# Reading a nanobody interface on ribosomal protein bL9, one replacement at a time

The target is bL9, a protein of the large ribosomal subunit, here from the Terrabacteria group and possibly shown as a single domain. The binder is a nanobody of 126 residues, numbered straight along the chain.

Target sequence: MKVIFIEDVKGKGKKGEVKEIADGYAKFLLSNKKVLEANKANMAALQGQQKRQEKDRKEELEQAKKLEKELANLEVKILVKAGEGGRLFGSVSSKQIVEELRKQHNIKVDKKKTDLPQGIQSLGYTNVKIKLHNEVQGIIKVHVVEK

Starting binder sequence: QVQLVESGGGLVQAGGSLRLSCAVSGRTYIFKGVGWFRQAPGKEREFVATIEWIGGNTLYADSVKGRFTISRDTAKNMVFLQMNSLKIEDTALYYCAVLQMLGPDDPDDESEYDYWGQGTQVTVSS

Structure prediction before any mutation:
């Protein structure tokens, strides 16, 4: 009997998989609501669901690419007190950068997705990498300026 | 920038229906979702419903669940709130607002919404 897995079944199939299995086992999985019969109606519903999921995935990727382009065209300015030689008394953290990105450009991002383990420790420009999507990495241009 | 314009408010008798619209323009690529909030006179603003921009998943406040339906048309950049079985307690100024794509995951918390419309008045009479 040909069935559609609606959840993972260890050693037998994965959610969304269409598979021929023995009729006795198929009846067991049907009664436990782990599969659907792969009839014409259920196959059409599965294909419709997969098409919607692919469309959503593509749209998420395109939105991330647009955000990447917007970030590339903006700058986050941070005013600090600096010591001799342009050295900061402390550092500019990911938290500060994300807060100022929201204040200055009204763009909210997750600070945990930034790549800045030691912060910014000097005046001038720093490019901070940020993961926007599994396939998209953005750059936040930060300009640290003395008060 | 992002702009939101609500419409469709008005006066309606209890038990009646009304459909609110929210037209959204600007940086729609930063949207995680669009929500409806409401504020009655002398009360704090409260969550009504939200819909994910991609995928269309919805969340409703308990007080409106089963009576209100949120929907969206991403091609026209519109969000709708269908309000059925209206009660006097539903009288409020209704706002739509945007939850950003990479923002926190608390869609019922108004402090997480960054862009707001001006509101549309809904008045339910006995």
């Amino acid at each position: 009997m040909k069935v559609i897995f609606i959840e993972d079944v260890k050693g037998k199939g994965k959610k969304g998989e269409v598979k021929e299995i023995a009729d006795g086992y198929a009846k067991f999985l049907l009664s436990n609501k782990k599969v659907l019969e792969a009839n014409k109606a259920n196959m059409a519903a599965l294909q419709g669901q997969q098409k919607r999921q692919e469309k959503d995935r593509k749209e998420e990727l395109e939105q991330a690419k647009k955000l990447e382009k917007e970030l590339a065209n903006l700058e986050v300015k941070i005013l600090v007190k600096a010591g001799e030689g342009g050295r900061l008394f402390g550092s500019v953290s990911s938290k500060q950068i994300v807060e100022e990105l929201r204040k200055q450009h009204n763009i909210k991002v997750d600070k945990k997705k930034t790549d800045l383990p030691q912060g910014i420790q000097s005046l001038g420009y720093t490019n901070v990498k940020i993961k926007l999507h599994n396939e998209v990495q953005g750059i936040i241009k930060v300009h640290v300026v003395e008060k | 920038q992002v702009q939101l314009v609500e419409s469709g408010g008005g006066l309606v008798q209890a038990g009646g229906s009304l459909r609110l619209s929210c037209a959204v323009s600007g940086r729609t690529y930063i949207f995680k979702g669009v929500g409806w909030f409401r504020q009655a006179p002398g009360k704090e603003r409260e969550f009504v419903a939200t819909i994910e921009w991609i995928g269309g998943n919805t969340l409703y406040a308990d007080s409106v669940k089963g009576r209100f339906t949120i929907s969206r048309d991403t091609a026209k950049n519109m969000v709708f709130l269908q309000m059925n079985s209206l009660k006097i307690e539903d009288t409020a100024l209704y706002y739509c607002a945007v939850l950003q794509m990479l923002g926190p995951d608390d869609p019922d918390d108004e402090s997480e919404y960054d862009y707001w419309g001006q509101g549309t008045q809904v008045t339910v009479s006995s």

The structures are models, and every statement about binding strength comes from a computed score of the predicted interface, not from an experiment.

In the starting model, the nanobody spans two neighbouring surfaces of the target. One is a helix running through Asp56, Glu59, Glu60, Gln63, Lys66, Leu67 and Glu70, rich in charge. The other is the loop from Asn106 to Asp110, with Arg102 nearby. On the binder's side, CDR1 places Arg27 and Tyr29 against the helix, with Arg27 forming a salt bridge to Glu70. CDR2 adds Ile54, which rests on Asp56, Glu59, Glu60 and Gln63. CDR3 covers the loop: Gln100 hydrogen-bonds to the backbone of Asn106 and Lys108, Leu102 meets Val109, Glu112 pairs with Lys108, Asp114 pairs with Arg102 and Lys108, and Tyr115 hydrogen-bonds to the backbone of Asn106.

## 1. Tyrosine 29 to proline

Tyr29 sits in CDR1, against the target's helix. It lies over Gln63, Lys66, Leu67 and Glu70, and also hydrogen-bonds to Glu70. The replacement is proline.

Modelled in complex with the target, the tyrosine 29 to proline variant is seemingly a much weaker binder, so the working design stays as it is. The model finds no trustworthy placement for Pro29, which leaves no new contacts to read. A likely reason is that proline has neither the aromatic ring nor the polar group that tyrosine brings to this spot.

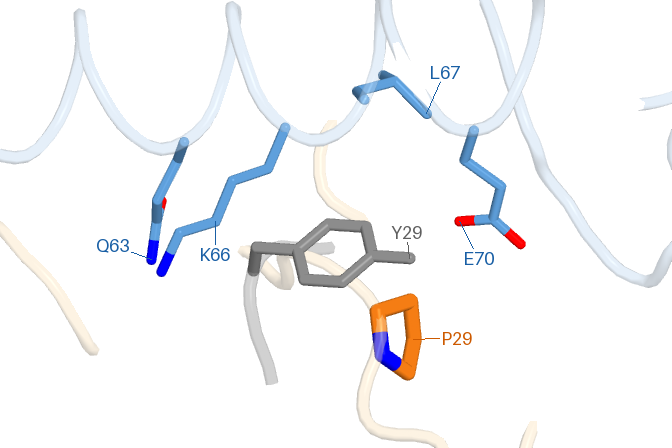
Close-up of tyrosine 29 to proline, laid onto the earlier design's pose, with the old side chain gray, the new one orange, and target residues Gln63, Lys66, Leu67 and Glu70 blue. Dashes in these pictures mark polar contacts in a single prediction; only those that persist from model to model count as bonds in the text.

## 2. Tyrosine 29 to histidine, with glycine 103 to alanine

This variant returns to Tyr29 and its contacts on the helix, now with histidine as the replacement. It also changes Gly103, in CDR3, to alanine. Gly103 makes only marginal contact with the target's Lys108.

The paired replacements are expected to strengthen the complex with the target, and both are carried forward. His29 keeps a hydrogen bond to Glu70, rests on Lys66, and gains a hydrogen bond from its own backbone to Gln63. Ala103 now sits firmly against Lys108. Elsewhere, the binder's Met101 reaches Gln63 and Leu67 and Pro104 reaches Asp110, while Arg27 loses its hydrogen bond to the backbone of His105. Histidine is both aromatic and polar, which plausibly suits a site beside Glu70, but the two changes came together and the gain can't be assigned to either.

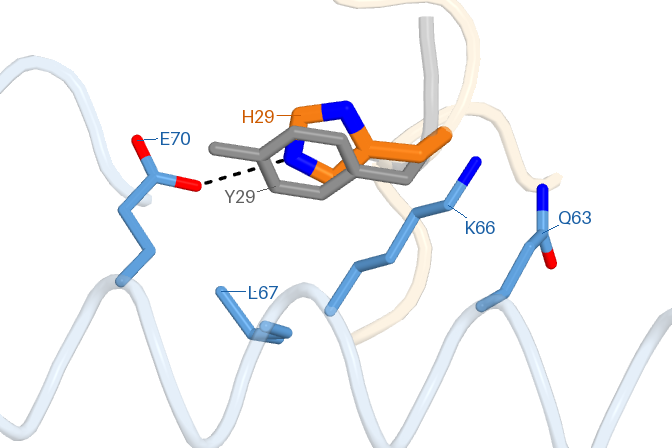
Close-up of tyrosine 29 to histidine, with target residues Gln63, Lys66, Leu67 and Glu70.

## 3. Histidine 29 to leucine

Position 29 now holds histidine, with its hydrogen bonds to Gln63 and Glu70 and its contact with Lys66. The replacement is leucine, similar in bulk but entirely nonpolar.

What is assessed is binding to the target, and the histidine 29 to leucine variant is predicted to bind far less strongly than the working design, which therefore keeps His29. No reliable pose emerges for Leu29. The probable problem is that a greasy side chain can't hydrogen-bond to Glu70 and offers little to such a charged patch.

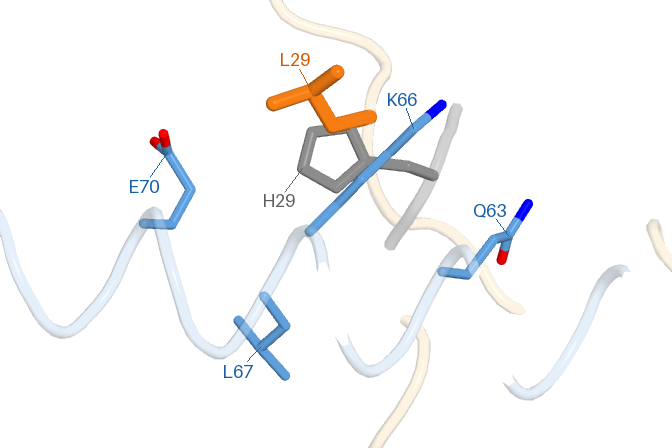
Close-up of histidine 29 to leucine, with target residues Gln63, Lys66, Leu67 and Glu70.

## 4. Histidine 29 to asparagine

The same histidine, with the same contacts to Gln63, Lys66 and Glu70, is now replaced by asparagine. This side chain is polar but smaller, and it has no ring.

The asparagine 29 variant, as modelled with the target, seems to be a much weaker binder, and His29 stays. Again the model doesn't settle on a dependable placement. Taken with the earlier variants here, this suggests that polarity alone isn't enough and that an aromatic ring matters too.

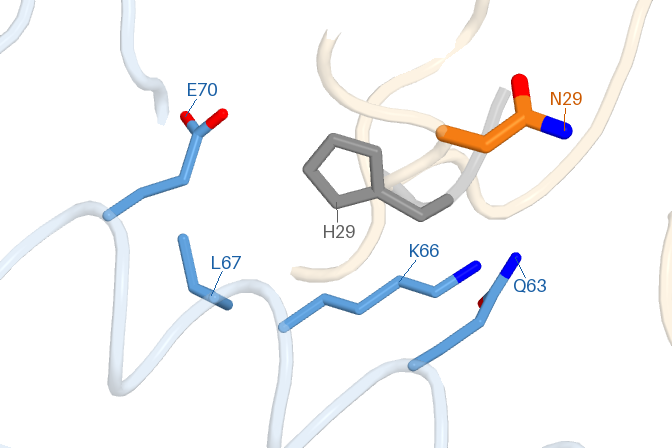
Close-up of histidine 29 to asparagine, with target residues Gln63, Lys66, Leu67 and Glu70.

## 5. Tyrosine 115 to phenylalanine

Tyr115 is at the far end of CDR3. Its side chain hydrogen-bonds to the backbone of the target's Asn106 and its bulk lies against the same residue. Phenylalanine keeps the ring and removes the hydroxyl.

This replacement is expected to strengthen the complex with the target, and Phe115 joins the working design. Phe115 still rests on Asn106, but the hydrogen bond is gone. Perhaps the hydroxyl costs more to strip of water than its hydrogen bond returns; the contacts themselves don't show a gain.

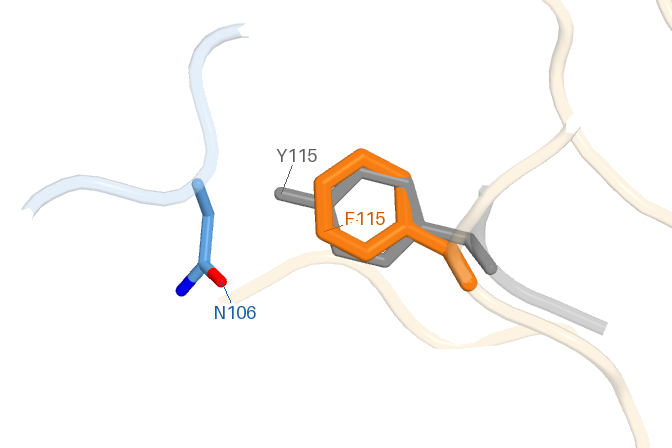
Close-up of tyrosine 115 to phenylalanine, with target residue Asn106.

## 6. Proline 104 to valine

Pro104, in CDR3, lies against the target's Asp110. The replacement is valine, another nonpolar residue of modest size.

Binding to the target is again the question, and the valine 104 variant is predicted to bind less strongly than the working design, so Pro104 remains. Val104 has no lasting contact with the target, and the hydrogen bond from the backbone of Tyr113 to Arg102 disappears as well. Those losses may explain the decline, since valine has nothing polar to hold it near a charged aspartate.

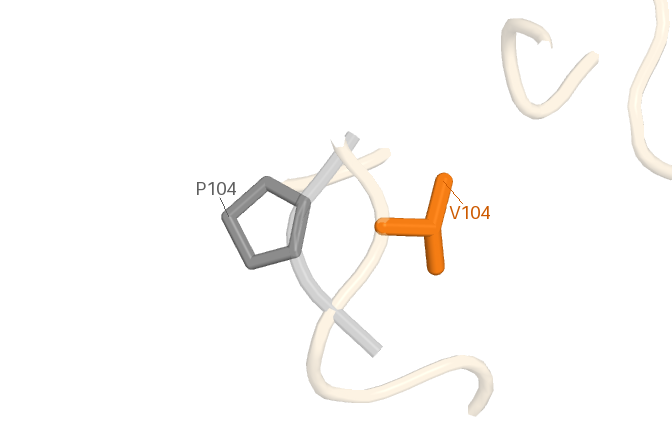
Close-up of proline 104 to valine, with the old binder laid onto the new pose and no target residue close enough to be drawn.

## 7. Glycine 55 to asparagine

Gly55 is in CDR2, next to Ile54, and only grazes the target's Asp56. Asparagine adds a polar side chain there.

Modelled with the target, the glycine 55 to asparagine variant is seemingly no different as a binder, and the working design keeps Gly55. Asn55 also does no more than graze Asp56. The added side chain apparently finds no useful partner.

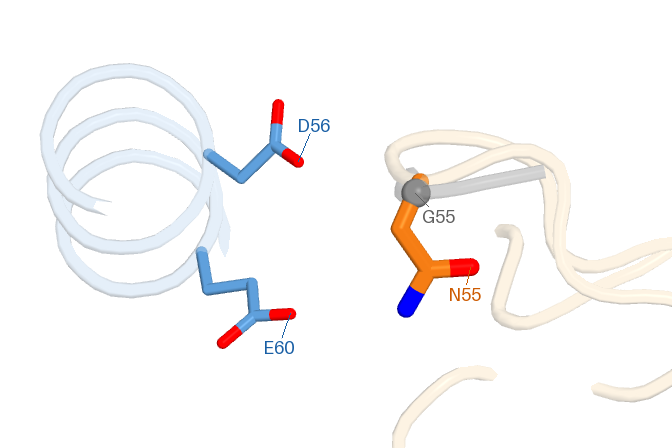
Close-up of glycine 55 to asparagine, with target residues Asp56 and Glu60.

## 8. Leucine 102 to valine, with glutamate 112 to isoleucine

Both positions are in CDR3. Leu102 nestles among Leu67, Val109 and Lys... more precisely Leu132 of the target, and shares a backbone-to-backbone hydrogen bond with Asp110. Glu112 forms a salt bridge with Lys108. The replacements are valine and isoleucine. The paired replacements are expected to weaken the complex with the target, and neither is kept. Val102 shifts to Lys108, Val109 and Asp110, losing Leu67, Leu132 and the backbone hydrogen bond, while Ile112 has only a faint contact with Lys108. Met101 loses Leu67, Pro104 loses Asp110 and the Tyr113 backbone loses Arg102, despite new contacts from Arg27 to the backbone of His105 and from His29 to Gln63 and Leu67. Losing the charge pair with Lys108 is a plausible cost, but the two changes can't be separated.

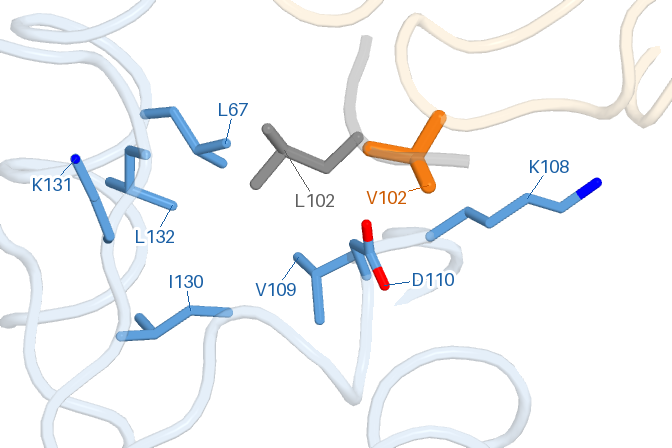
Close-up of leucine 102 to valine, with target residues Leu67, Lys108, Val109, Asp110, Ile130, Lys131 and Leu132.

## 9. Leucine 102 to arginine, with proline 104 to lysine

Leu102 still touches Leu67, Val109 and Leu132 and bonds through its backbone to Asp110, while Pro104 lies against Asp110. Here both become positively charged, as arginine and lysine.

The double variant is predicted to bind far less strongly than the working design, which is left unchanged. Neither new side chain has a placement worth trusting. Putting a charge among Leu67, Val109 and Leu132 is a likely fault, though the pairing leaves the share of each replacement unknown.

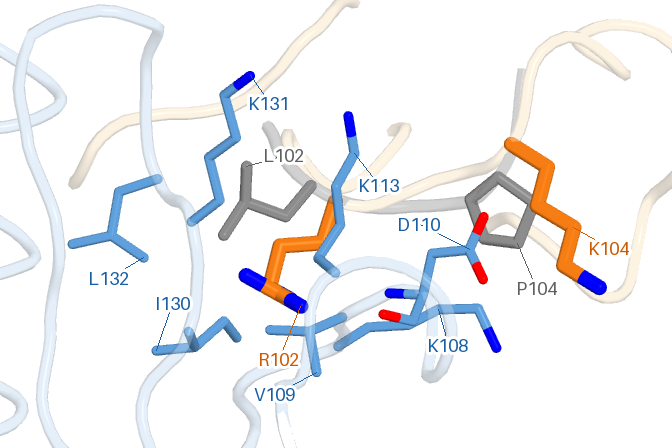
Close-up of leucine 102 to arginine and proline 104 to lysine, laid onto the earlier design's pose, with target residues Lys108, Val109, Asp110, Lys113, Ile130, Lys131 and Leu132.

## 10. Glutamine 100 to tyrosine

Gln100, in CDR3, uses its side chain to hydrogen-bond to the backbone of Asn106 and Lys108, and it also rests on Ile107 and Lys108. Tyrosine is larger and aromatic.

As modelled in the complex, the tyrosine 100 variant is seemingly a much weaker binder, so Gln100 stays. Tyr100 touches only Lys108. Arg27 gains hydrogen bonds to the backbone of His105 and Asn106, but Leu102 loses its backbone bond to Asp110, Glu112 its salt bridge to Lys108, and Tyr113 its backbone bond to Arg102. The bulkier side chain probably can't replace glutamine's paired hydrogen bonds to the loop.

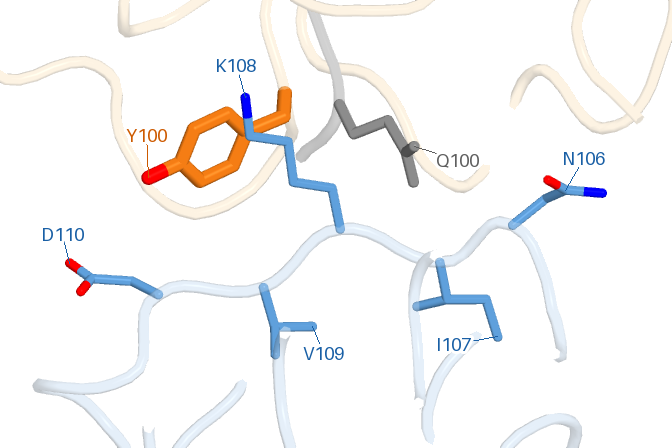
Close-up of glutamine 100 to tyrosine, with target residues Asn106, Ile107, Lys108, Val109 and Asp110.

## 11. Arginine 27 to serine

Arg27, in CDR1, forms a salt bridge with the target's Glu70. Serine is short and uncharged.

This replacement is expected to weaken the complex with the target greatly, and Arg27 is retained. The model gives no dependable position for Ser27. The simplest inference is that serine can't supply the positive charge that answers Glu70.

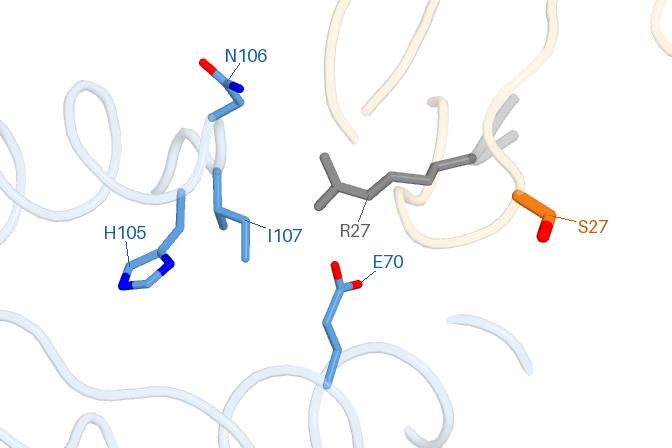
Close-up of arginine 27 to serine, with target residues Glu70, His105, Asn106 and Ile107.

## 12. Isoleucine 30 to tryptophan, with leucine 102 to valine

Ile30, in CDR1, has only slight contact with Leu67, Glu70 and Asn106. Leu102 has its familiar contacts with Leu67, Val109 and Leu132, plus the backbone bond to Asp110. The replacements are tryptophan and valine.

Assessed for binding to the target, this variant is predicted to bind far less strongly than the working design, and both changes are dropped. Neither residue has a reliable modelled position. Tryptophan's much greater size may be hard to fit at position 30, but valine 102 is present too, so the cause stays open.

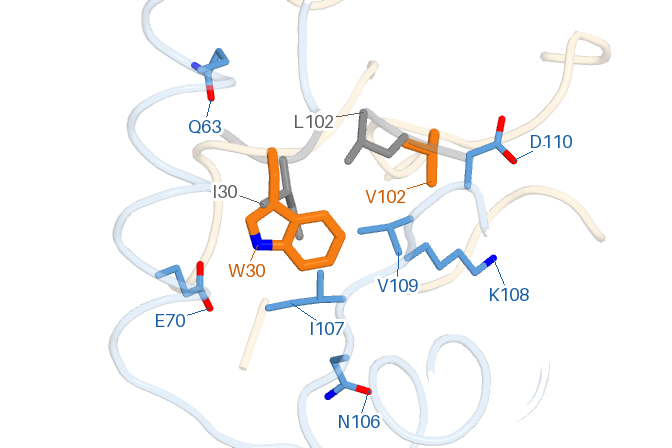
Close-up of leucine 102 to valine and isoleucine 30 to tryptophan, with target residues Gln63, Glu70, Asn106, Ile107, Lys108, Val109 and Asp110.

## 13. Proline 104 to arginine

Pro104 lies against Asp110, as before. The replacement is arginine, long and positively charged, this time with Leu102 left in place.

The arginine 104 variant, modelled with the target, is seemingly a stronger binder, and Arg104 enters the working design. It still rests on Asp110, while His29 gains contact with Glu70 and Leu102 with Lys113. A positive charge near the negative Asp110 is a reasonable explanation, although the model shows no defined salt bridge.

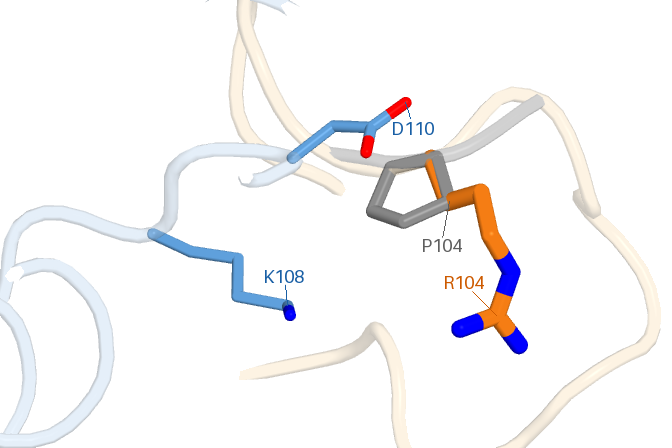
Close-up of proline 104 to arginine, with target residues Lys108 and Asp110.

## 14. Leucine 102 to isoleucine

Leu102 now touches Leu67, Val109, Lys113 and Leu132, with its backbone bonded to Asp110. Isoleucine has the same size and greasiness but a different shape.

The replacement is expected to weaken the complex with the target greatly, so Leu102 stays. Ile102 touches only Lys108. His29 loses its backbone bond to Gln63 and its packing against Glu70 but gains Leu67; Met101 loses Leu67; Arg27 gains a bond to the backbone of His105, and the Glu112 backbone gains one to Lys108. Since polarity and size hardly change, side-chain shape is the likely issue.

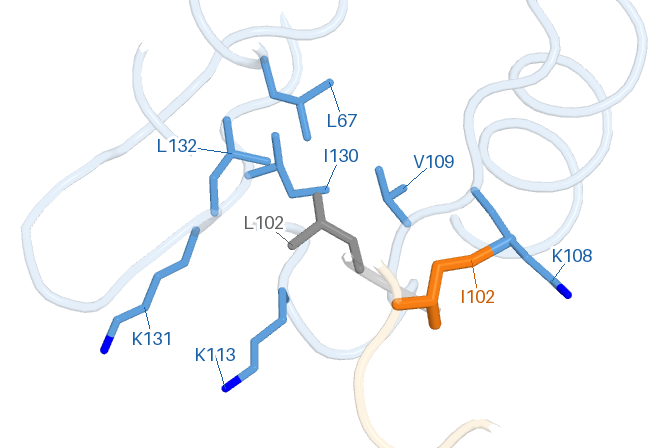
Close-up of leucine 102 to isoleucine, with target residues Leu67, Lys108, Val109, Lys113, Ile130, Lys131 and Leu132.

## 15. Tyrosine 113 to phenylalanine

Tyr113, late in CDR3, hydrogen-bonds to Arg102 through its backbone. Phenylalanine removes only the side chain's hydroxyl.

The phenylalanine 113 variant is predicted to bind about as strongly as the working design, which keeps Tyr113. The backbone bond to Arg102 is unchanged. That fits a position where the side chain's hydroxyl has no contact to lose.

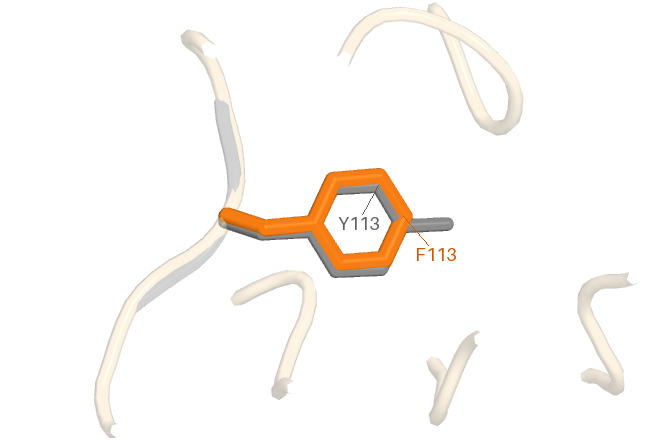
Close-up of tyrosine 113 to phenylalanine, with no target residue close enough to be drawn.

## The final design

The best design overall is the one carrying His29, Ala103, Arg104 and Phe115. It is predicted to bind far more strongly than the starting nanobody, and its modelled interface is confident.

Final binder sequence: QVQLVESGGGLVQAGGSLRLSCAVSGRTHIFKGVGWFRQAPGKEREFVATIEWIGGNTLYADSVKGRFTISRDTAKNMVFLQMNSLKIEDTALYYCAVLQMLARDDPDDESEYDFWGQGTQVTVSS

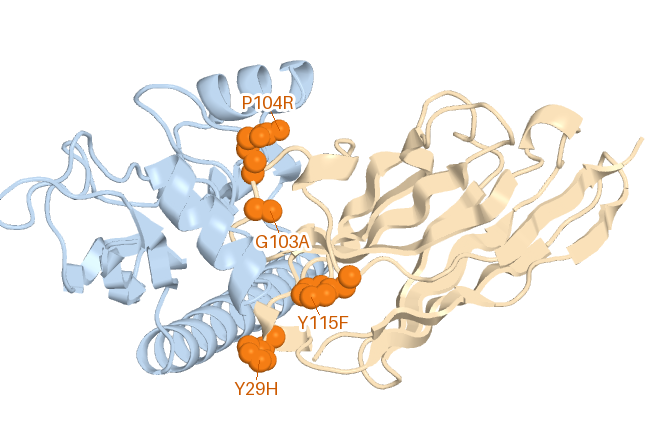
The whole final complex, with the target pale blue, the binder pale orange, and the side chains that differ from the start shown as orange spheres.

## What this target wants from a binder

Against the helix, the predictions favor a positive charge at position 27 to meet Glu70, and a side chain at 29 that is both aromatic and polar. Histidine is the best placed there, though it arrived with alanine 103; proline, leucine and asparagine all fare badly. Ile54 covers the helix's other end and was never varied.

Against the loop, they favor glutamine at 100 for its bonds to the backbone, and leucine at 102 for the greasy pocket around Leu67, Val109 and Leu132. Even isoleucine is a poor substitute for that leucine. Position 104 favors arginine near Asp110 over proline, and proline over valine. Position 115 favors a plain aromatic ring on Asn106. Glu112 and Asp114 offer negative charge to Lys108 and Arg102, but no variant tests either one alone.

Positions 55 and 113 tolerate the replacements tried. The things to avoid are losing the charge at 27, losing the ring or the polarity at 29, and reshaping the side chain at 102.